# Redesigning a nanobody against the plasmid stabilization protein ParE

The target is the bacterial plasmid stabilization protein ParE, and the binder is a nanobody. Residues are numbered sequentially along each chain shown.

Target sequence: MAHIKLTRRANLDLVAIYDYSTEQWGEHVADEYINGLQNVLLLLQDNPKLLTYNPTISSRFQCFRHQKHWLICETIGDVIIVLTVLHTSMNLLENLKKYEPSLEQEAETLYKRLKN

Starting nanobody: QVQLVESGGGSVQAGGSLRLSCAASGQINDDYSFGWFRQAPGKEREGVAALNVEYGDTYYADSVKGRFTVSLDNAKNTVYLQMNSLKPEDTALYYCAASKNWVLLRRSKGGYDYWGQGTQVTVSA

Structures and effects alike were computed, not measured: each effect reported here rests on how a structure prediction model rated the interface.

## Step 1: Tyr55→Ser

The first mutation changed Tyr55, in the binder's CDR2. Its side chain hydrogen-bonded to the target's backbone at Leu6 and Arg8, and its ring lay against Thr7 and Arg8. Serine keeps a hydroxyl but loses the ring.

The binder bearing Tyr55→Ser was predicted to engage the target far less tightly than the parent, which here was the starting design, so the parent stayed. The model could not settle on a reliable placement for this variant, so there are no new contacts to compare. Serine was probably too small to fill tyrosine's place.

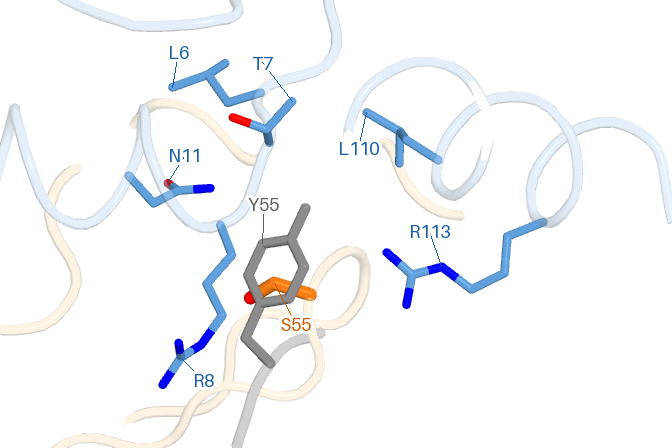
Tyr55→Ser in close-up, with the old side chain in gray, the new one in orange and target residues, including Leu6, Thr7 and Arg8, in blue. Here and below, any dashes link polar atoms that lie close in one sampled model; the text follows the consensus of the predictions, so the two can differ.

## Step 2: Leu105→Ile

Leu105 sits in CDR3, the longest of the binder's loops. In the parent it made no lasting contact with the target. Isoleucine has the same size and the same greasy character, with its branch in a different place.

Carrying Leu105→Ile, the binder was probably no different from the parent, which was kept. The new side chain only grazed the target's Val15. So conservative a swap at so lightly engaged a position would be expected to change little.

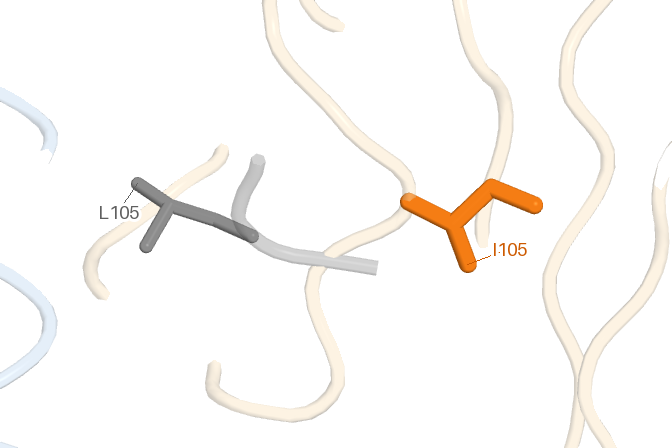
Leu105→Ile in close-up, with no target residue close enough to be drawn.

## Step 3: Val103→Ser

Val103, also in CDR3, held the target's Asn11 through a hydrogen bond from its own backbone. The mutation replaced a greasy side chain with a small polar one.

Val103→Ser on the target: a probable improvement, and a large one. This variant became the new parent. The backbone bond to Asn11 remained. Nearby, the side chain of Trp102 gained a hydrogen bond to the backbone of the target's Ile4, and Arg107 settled against Tyr18, while the binder's Tyr59 lost its contact with Val15. Serine may suit this spot by being both small and polar, though it made no side-chain contact that would show why.

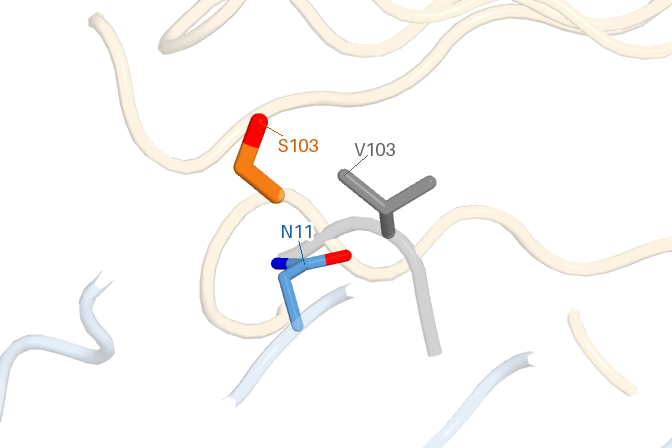
Val103→Ser in close-up, beside the target's Asn11.

## Step 4: Tyr55→Phe

This mutation returned to Tyr55, now with Ser103 in the parent. The tyrosine still hydrogen-bonded to the backbone of Leu6 and Arg8 and rested on Thr7 and Arg8. Phenylalanine keeps the ring and drops only the hydroxyl.

Against the parent, the Tyr55→Phe variant was predicted to lose on affinity, and the parent stayed. The ring kept its place against Thr7 and Arg8, but both side-chain hydrogen bonds were gone, as was Ser103's backbone bond to Asn11. The missing hydroxyl is the likely cause, since phenylalanine cannot make those bonds.

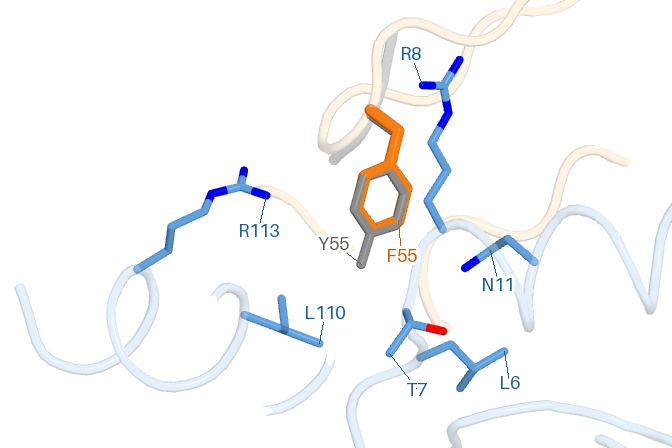
Tyr55→Phe in close-up, near the target's Leu6, Thr7 and Arg8.

## Step 5: Arg107→Trp

Arg107, in CDR3, formed a salt bridge with the target's Asp19 and lay against Tyr18. Tryptophan offers a large aromatic surface in place of the positive charge.

For the Arg107→Trp variant, predicted affinity for the target fell far below the parent's, and the parent was kept. The tryptophan found no stable partner. Arg106 lost its hydrogen bonds to Asn35 and Gln38, and Ser103 now bonded to Asn11 through its side chain instead of its backbone. Tyr59 regained Val15. A neutral ring cannot replace a positive charge facing Asp19, which probably accounts for much of the loss.

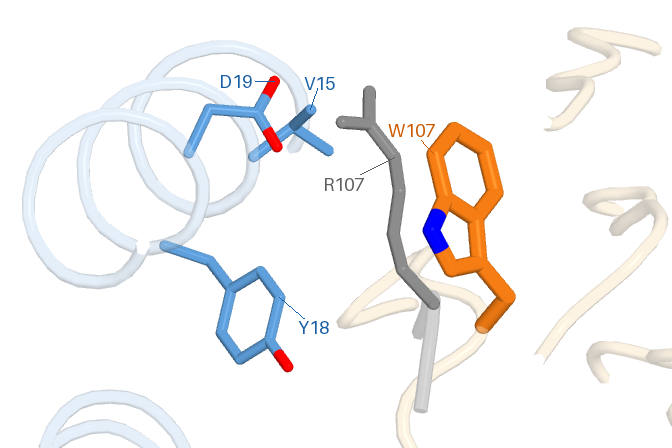
Arg107→Trp in close-up, with the target's Val15, Tyr18 and Asp19.

## Step 6: Arg106→Gly

Next door, Arg106 formed a salt bridge with the target's Asp31, lay along Ile34 and hydrogen-bonded to Asn35 and Gln38. Glycine removes the side chain altogether.

The binder bearing Arg106→Gly was predicted to engage the target about as tightly as the parent, which was retained. Glycine made no lasting contact, and the binder settled differently on the target. Asn101 gained side-chain hydrogen bonds to the backbone of Ile4 and Leu6, and Trp102 reached Leu14. In exchange, Glu54 lost its salt bridge with Lys5, and Tyr55 lost its bond to Leu6 and its contact with Thr7. The new contacts may have offset the lost ones.

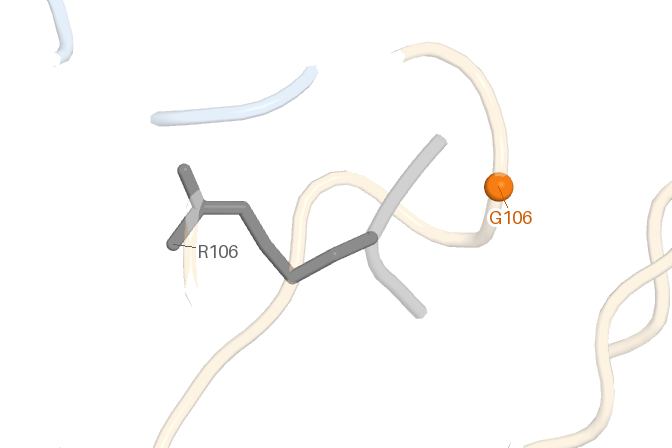
Arg106→Gly in close-up, with no target residue close enough to be drawn.

## Step 7: Ser103→Gln

Ser103, introduced in step 3, held Asn11 through its backbone. Glutamine is also polar, but considerably longer.

Carrying Ser103→Gln, the binder was probably weaker than the parent, which stayed. The backbone bond to Asn11 disappeared, leaving only light contact with Lys5, Leu6 and Asn11, and Arg107 moved off Tyr18. Glutamine's extra length was probably hard to accommodate here.

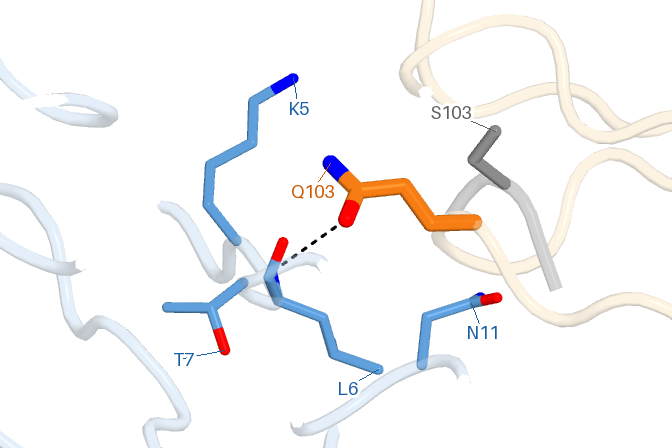
Ser103→Gln in close-up, near the target's Lys5, Leu6, Thr7 and Asn11.

## Step 8: Ser108→Val

Ser108, toward the end of CDR3, hydrogen-bonded to the target's Asp31. Valine is slightly larger and cannot form a side-chain hydrogen bond.

Ser108→Val on the target: a probable impairment, and a large one. The parent was kept. Valine sat against Asp31 without bonding to it. Also gone were Glu54's salt bridge with Lys5, Ser103's backbone bond to Asn11 and Leu104's contact with Gln38. A greasy side chain is a poor match for a charged aspartate, which may be where the trouble began.

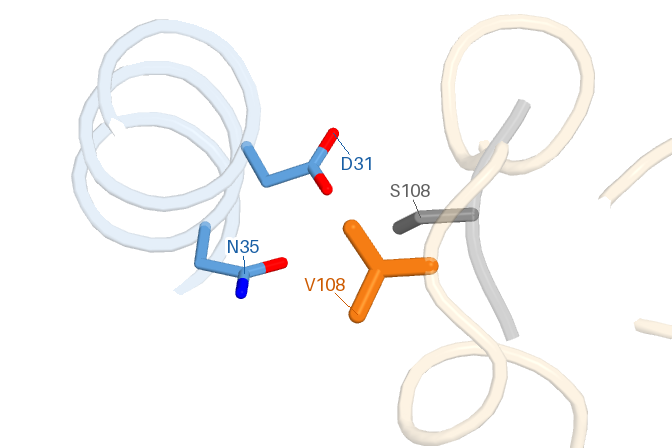
Ser108→Val in close-up, with the target's Asp31 and Asn35.

## Step 9: Arg107→Gly

Arg107 came up again, still paired with Asp19 and resting on Tyr18. Glycine takes away both charge and bulk.

Against the parent, the Arg107→Gly variant was predicted to lose heavily on affinity, so the parent stayed. Glycine made only slight contact with Tyr18 and Asp31, and the binder shifted on the target. Arg106 took up a salt bridge with Asp19, yet Trp102 lost its bond to Ile4 and Leu104 lost both Leu14 and Gln38. A neighboring arginine, it seems, could not make up for the loss of this one.

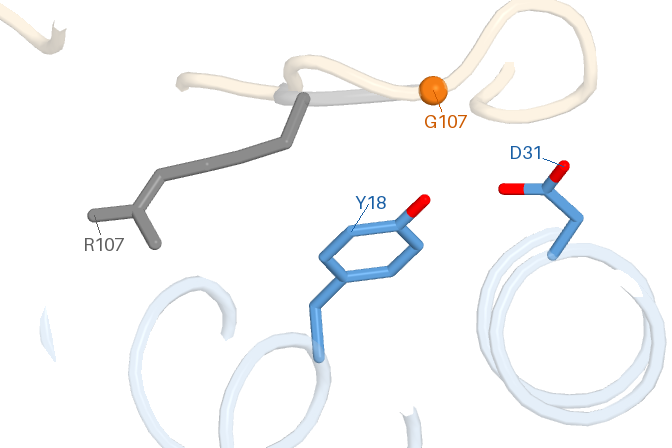
Arg107→Gly in close-up, with the target's Tyr18 and Asp31.

## Step 10: Ser103→Ala

Here Ser103, with its backbone bond to Asn11, became alanine: nearly the same size, minus the hydroxyl.

For the Ser103→Ala variant, predicted affinity fell far below the parent's, and the parent was kept. The backbone bond to Asn11 survived, and the only listed loss was Leu104's contact with Gln38. The contacts do not account for so large a drop. They do suggest that small size alone is not enough at this position.

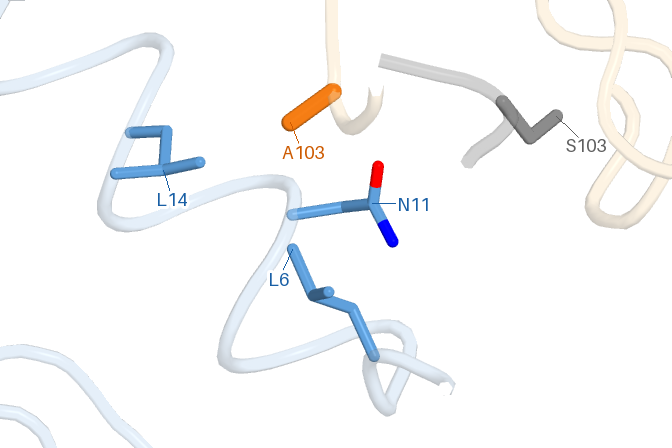
Ser103→Ala in close-up, near the target's Leu6, Asn11 and Leu14.

## Step 11: Ser103→Leu

The same serine was then exchanged for leucine, which is larger and greasy.

The binder bearing Ser103→Leu was predicted to engage the target far less tightly than the parent, which stayed. Leucine lay against Leu14, Ile34 and Gln38 in place of the bond to Asn11. Leu104 lost its contacts with Leu14 and Gln38, and Glu54 lost its salt bridge with Lys5. The bulkier side chain probably displaced Leu104 from surface it had been using.

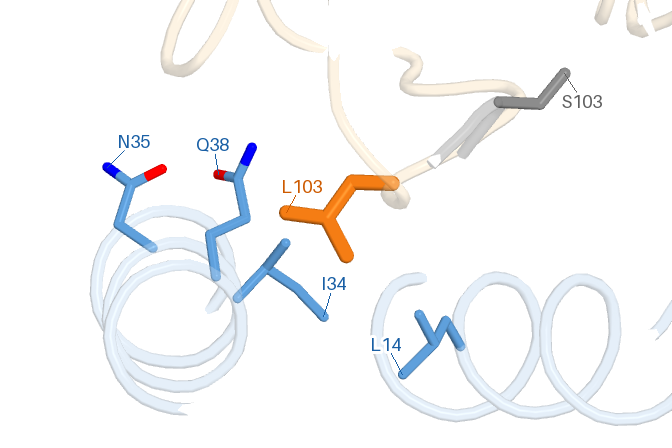
Ser103→Leu in close-up, with the target's Leu14, Ile34, Asn35 and Gln38.

## Step 12: Leu104→Phe

Leu104, in the middle of CDR3, rested on the target's Leu14 and Gln38. Phenylalanine is also greasy, but larger and flat.

Carrying Leu104→Phe, the binder was probably weaker than the parent, which was retained. The ring kept Leu14 but traded Gln38 for Ile34. It may simply be too big for a place that leucine filled well.

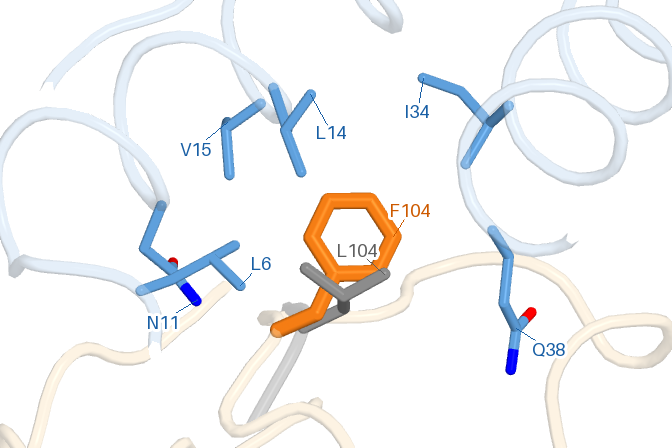
Leu104→Phe in close-up, near the target's Leu14, Ile34 and Gln38.

## Step 13: Arg106→Leu

Arg106, with its salt bridge to Asp31, its hydrogen bonds to Asn35 and Gln38 and its contact with Ile34, was this time replaced by leucine.

Arg106→Leu on the target: a probable impairment, again large. The parent stayed. Leucine found no lasting contact, and the binder shifted. Leu105 reached Leu14 and Ile34, and Tyr59 reached Val15, but the contacts from Glu54 to Lys5, Trp102 to Ile4's backbone and Ser103 to Asn11 were lost. Glycine also gave up arginine's contacts and came out level, so their loss cannot be the whole story. A greasy side chain in polar surroundings may be the added cost.

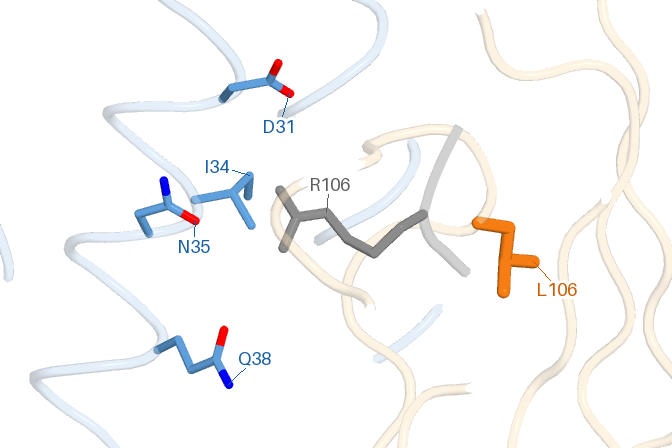
Arg106→Leu in close-up, with the target's Asp31, Ile34, Asn35 and Gln38.

## Step 14: Trp102→Phe

Trp102, in CDR3, lay across the target's Ile4, Leu6, Gln38, Leu41 and Leu42. Its side chain hydrogen-bonded to Ile4's backbone, and its own backbone bonded to Asn11. Phenylalanine is a smaller aromatic with no hydrogen-bonding group.

Against the parent, the Trp102→Phe variant was predicted to win on affinity, and it became the new parent. The ring stayed on Ile4, Gln38, Leu41 and Leu42. Contact with Leu6 and both of Trp102's hydrogen bonds were lost, as was Arg106's bond to Asn35. A shorter contact list does not explain a gain; perhaps the smaller ring fits this greasy patch more easily.

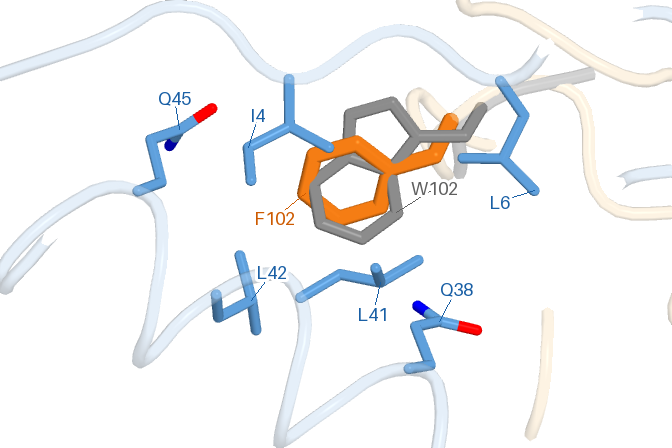
Trp102→Phe in close-up, over the target's Ile4, Gln38, Leu41 and Leu42.

## Step 15: Leu105→Asn

With Phe102 and Ser103 both in the parent, Leu105 lightly touched Asn11 and Val15. Asparagine is similar in size but polar.

For the Leu105→Asn variant, predicted affinity fell far below the parent's, and the parent was kept. Asparagine lay against Ile34, and Tyr59 regained Val15. A polar side chain gains little from a greasy neighbor like Ile34, which may be part of the reason.

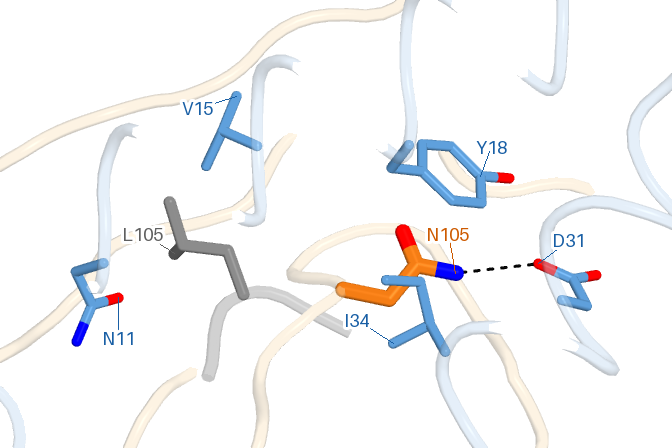
Leu105→Asn in close-up, with the target's Asn11, Val15 and Ile34.

## Step 16: Tyr55→Ile

Tyr55 still bonded to the backbone of Leu6 and Arg8 and covered Thr7 and Arg8. Isoleucine is greasy, with neither ring nor hydroxyl.

The binder bearing Tyr55→Ile was predicted to engage the target far less tightly than the parent, which stayed. Again the model gave no trustworthy placement, so contacts cannot be compared. Greasiness alone evidently does not replace tyrosine here.

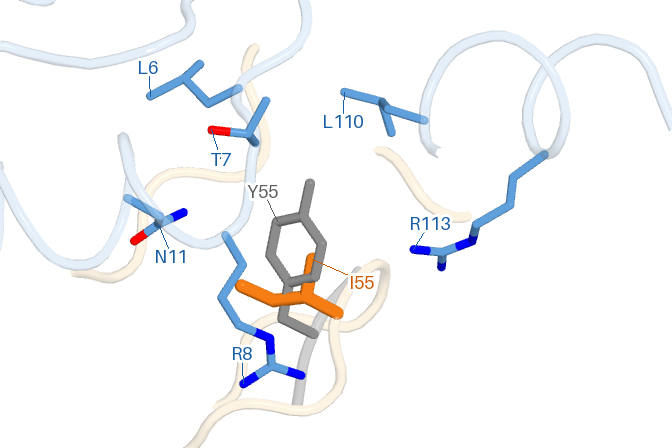
Tyr55→Ile in close-up, near the target's Leu6, Thr7 and Arg8.

## Step 17: Asp57→Thr

Asp57, in CDR2, formed a salt bridge with the target's Arg8. Threonine is polar but uncharged.

Carrying Asp57→Thr, the binder was probably no different from the parent, which was kept. Threonine hydrogen-bonded to Asn11 instead, and Tyr55 also came to rest on Asn11. These contacts may have compensated for the lost salt bridge.

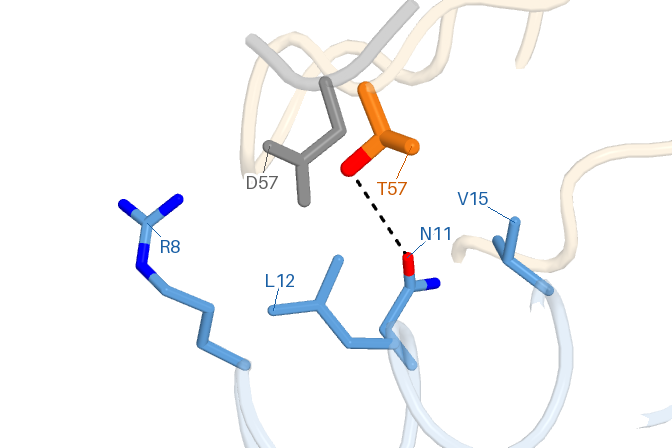
Asp57→Thr in close-up, with the target's Arg8 and Asn11.

## The final design

The overall best was the parent from step 14: the starting nanobody with Val103→Ser and Trp102→Phe. It was predicted to bind far better than the start.

Final nanobody: QVQLVESGGGSVQAGGSLRLSCAASGQINDDYSFGWFRQAPGKEREGVAALNVEYGDTYYADSVKGRFTVSLDNAKNTVYLQMNSLKPEDTALYYCAASKNFSLLRRSKGGYDYWGQGTQVTVSA

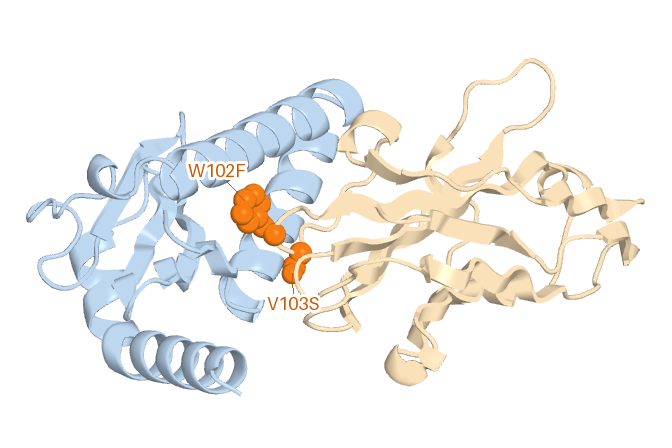
The whole final complex, with the target in pale blue, the binder in pale orange and the side chains that differ from the start as orange spheres.

## What this target wants from a binder

The predictions favor a tyrosine at binder position 55, where the ring covers Thr7 and Arg8 and the hydroxyl reaches the backbone of the target's strand. Losing the hydroxyl hurt; losing the ring as well hurt more.

They favor arginine at 107, facing Asp19, and a small hydrogen-bonding residue such as serine at 108, facing Asp31. Position 103 favors serine, small and polar at once: valine, alanine, leucine and glutamine all fared worse, for reasons the contacts only partly show.

The greasy patch around Ile4, Leu41 and Leu42 favors an aromatic at 102, with phenylalanine ahead of tryptophan. Leucine suits 104 better than phenylalanine, and 105 should stay greasy.

Some positions are more forgiving. Arg106 could become glycine, though not leucine, and Asp57 could become threonine, with little predicted change. Asp31 and Glu54 of the binder, both paired with the target's Lys5, were never varied, so their importance remains open.

Above all, avoid greasy side chains facing the target's acidic residues, and avoid extra bulk in the middle of CDR3.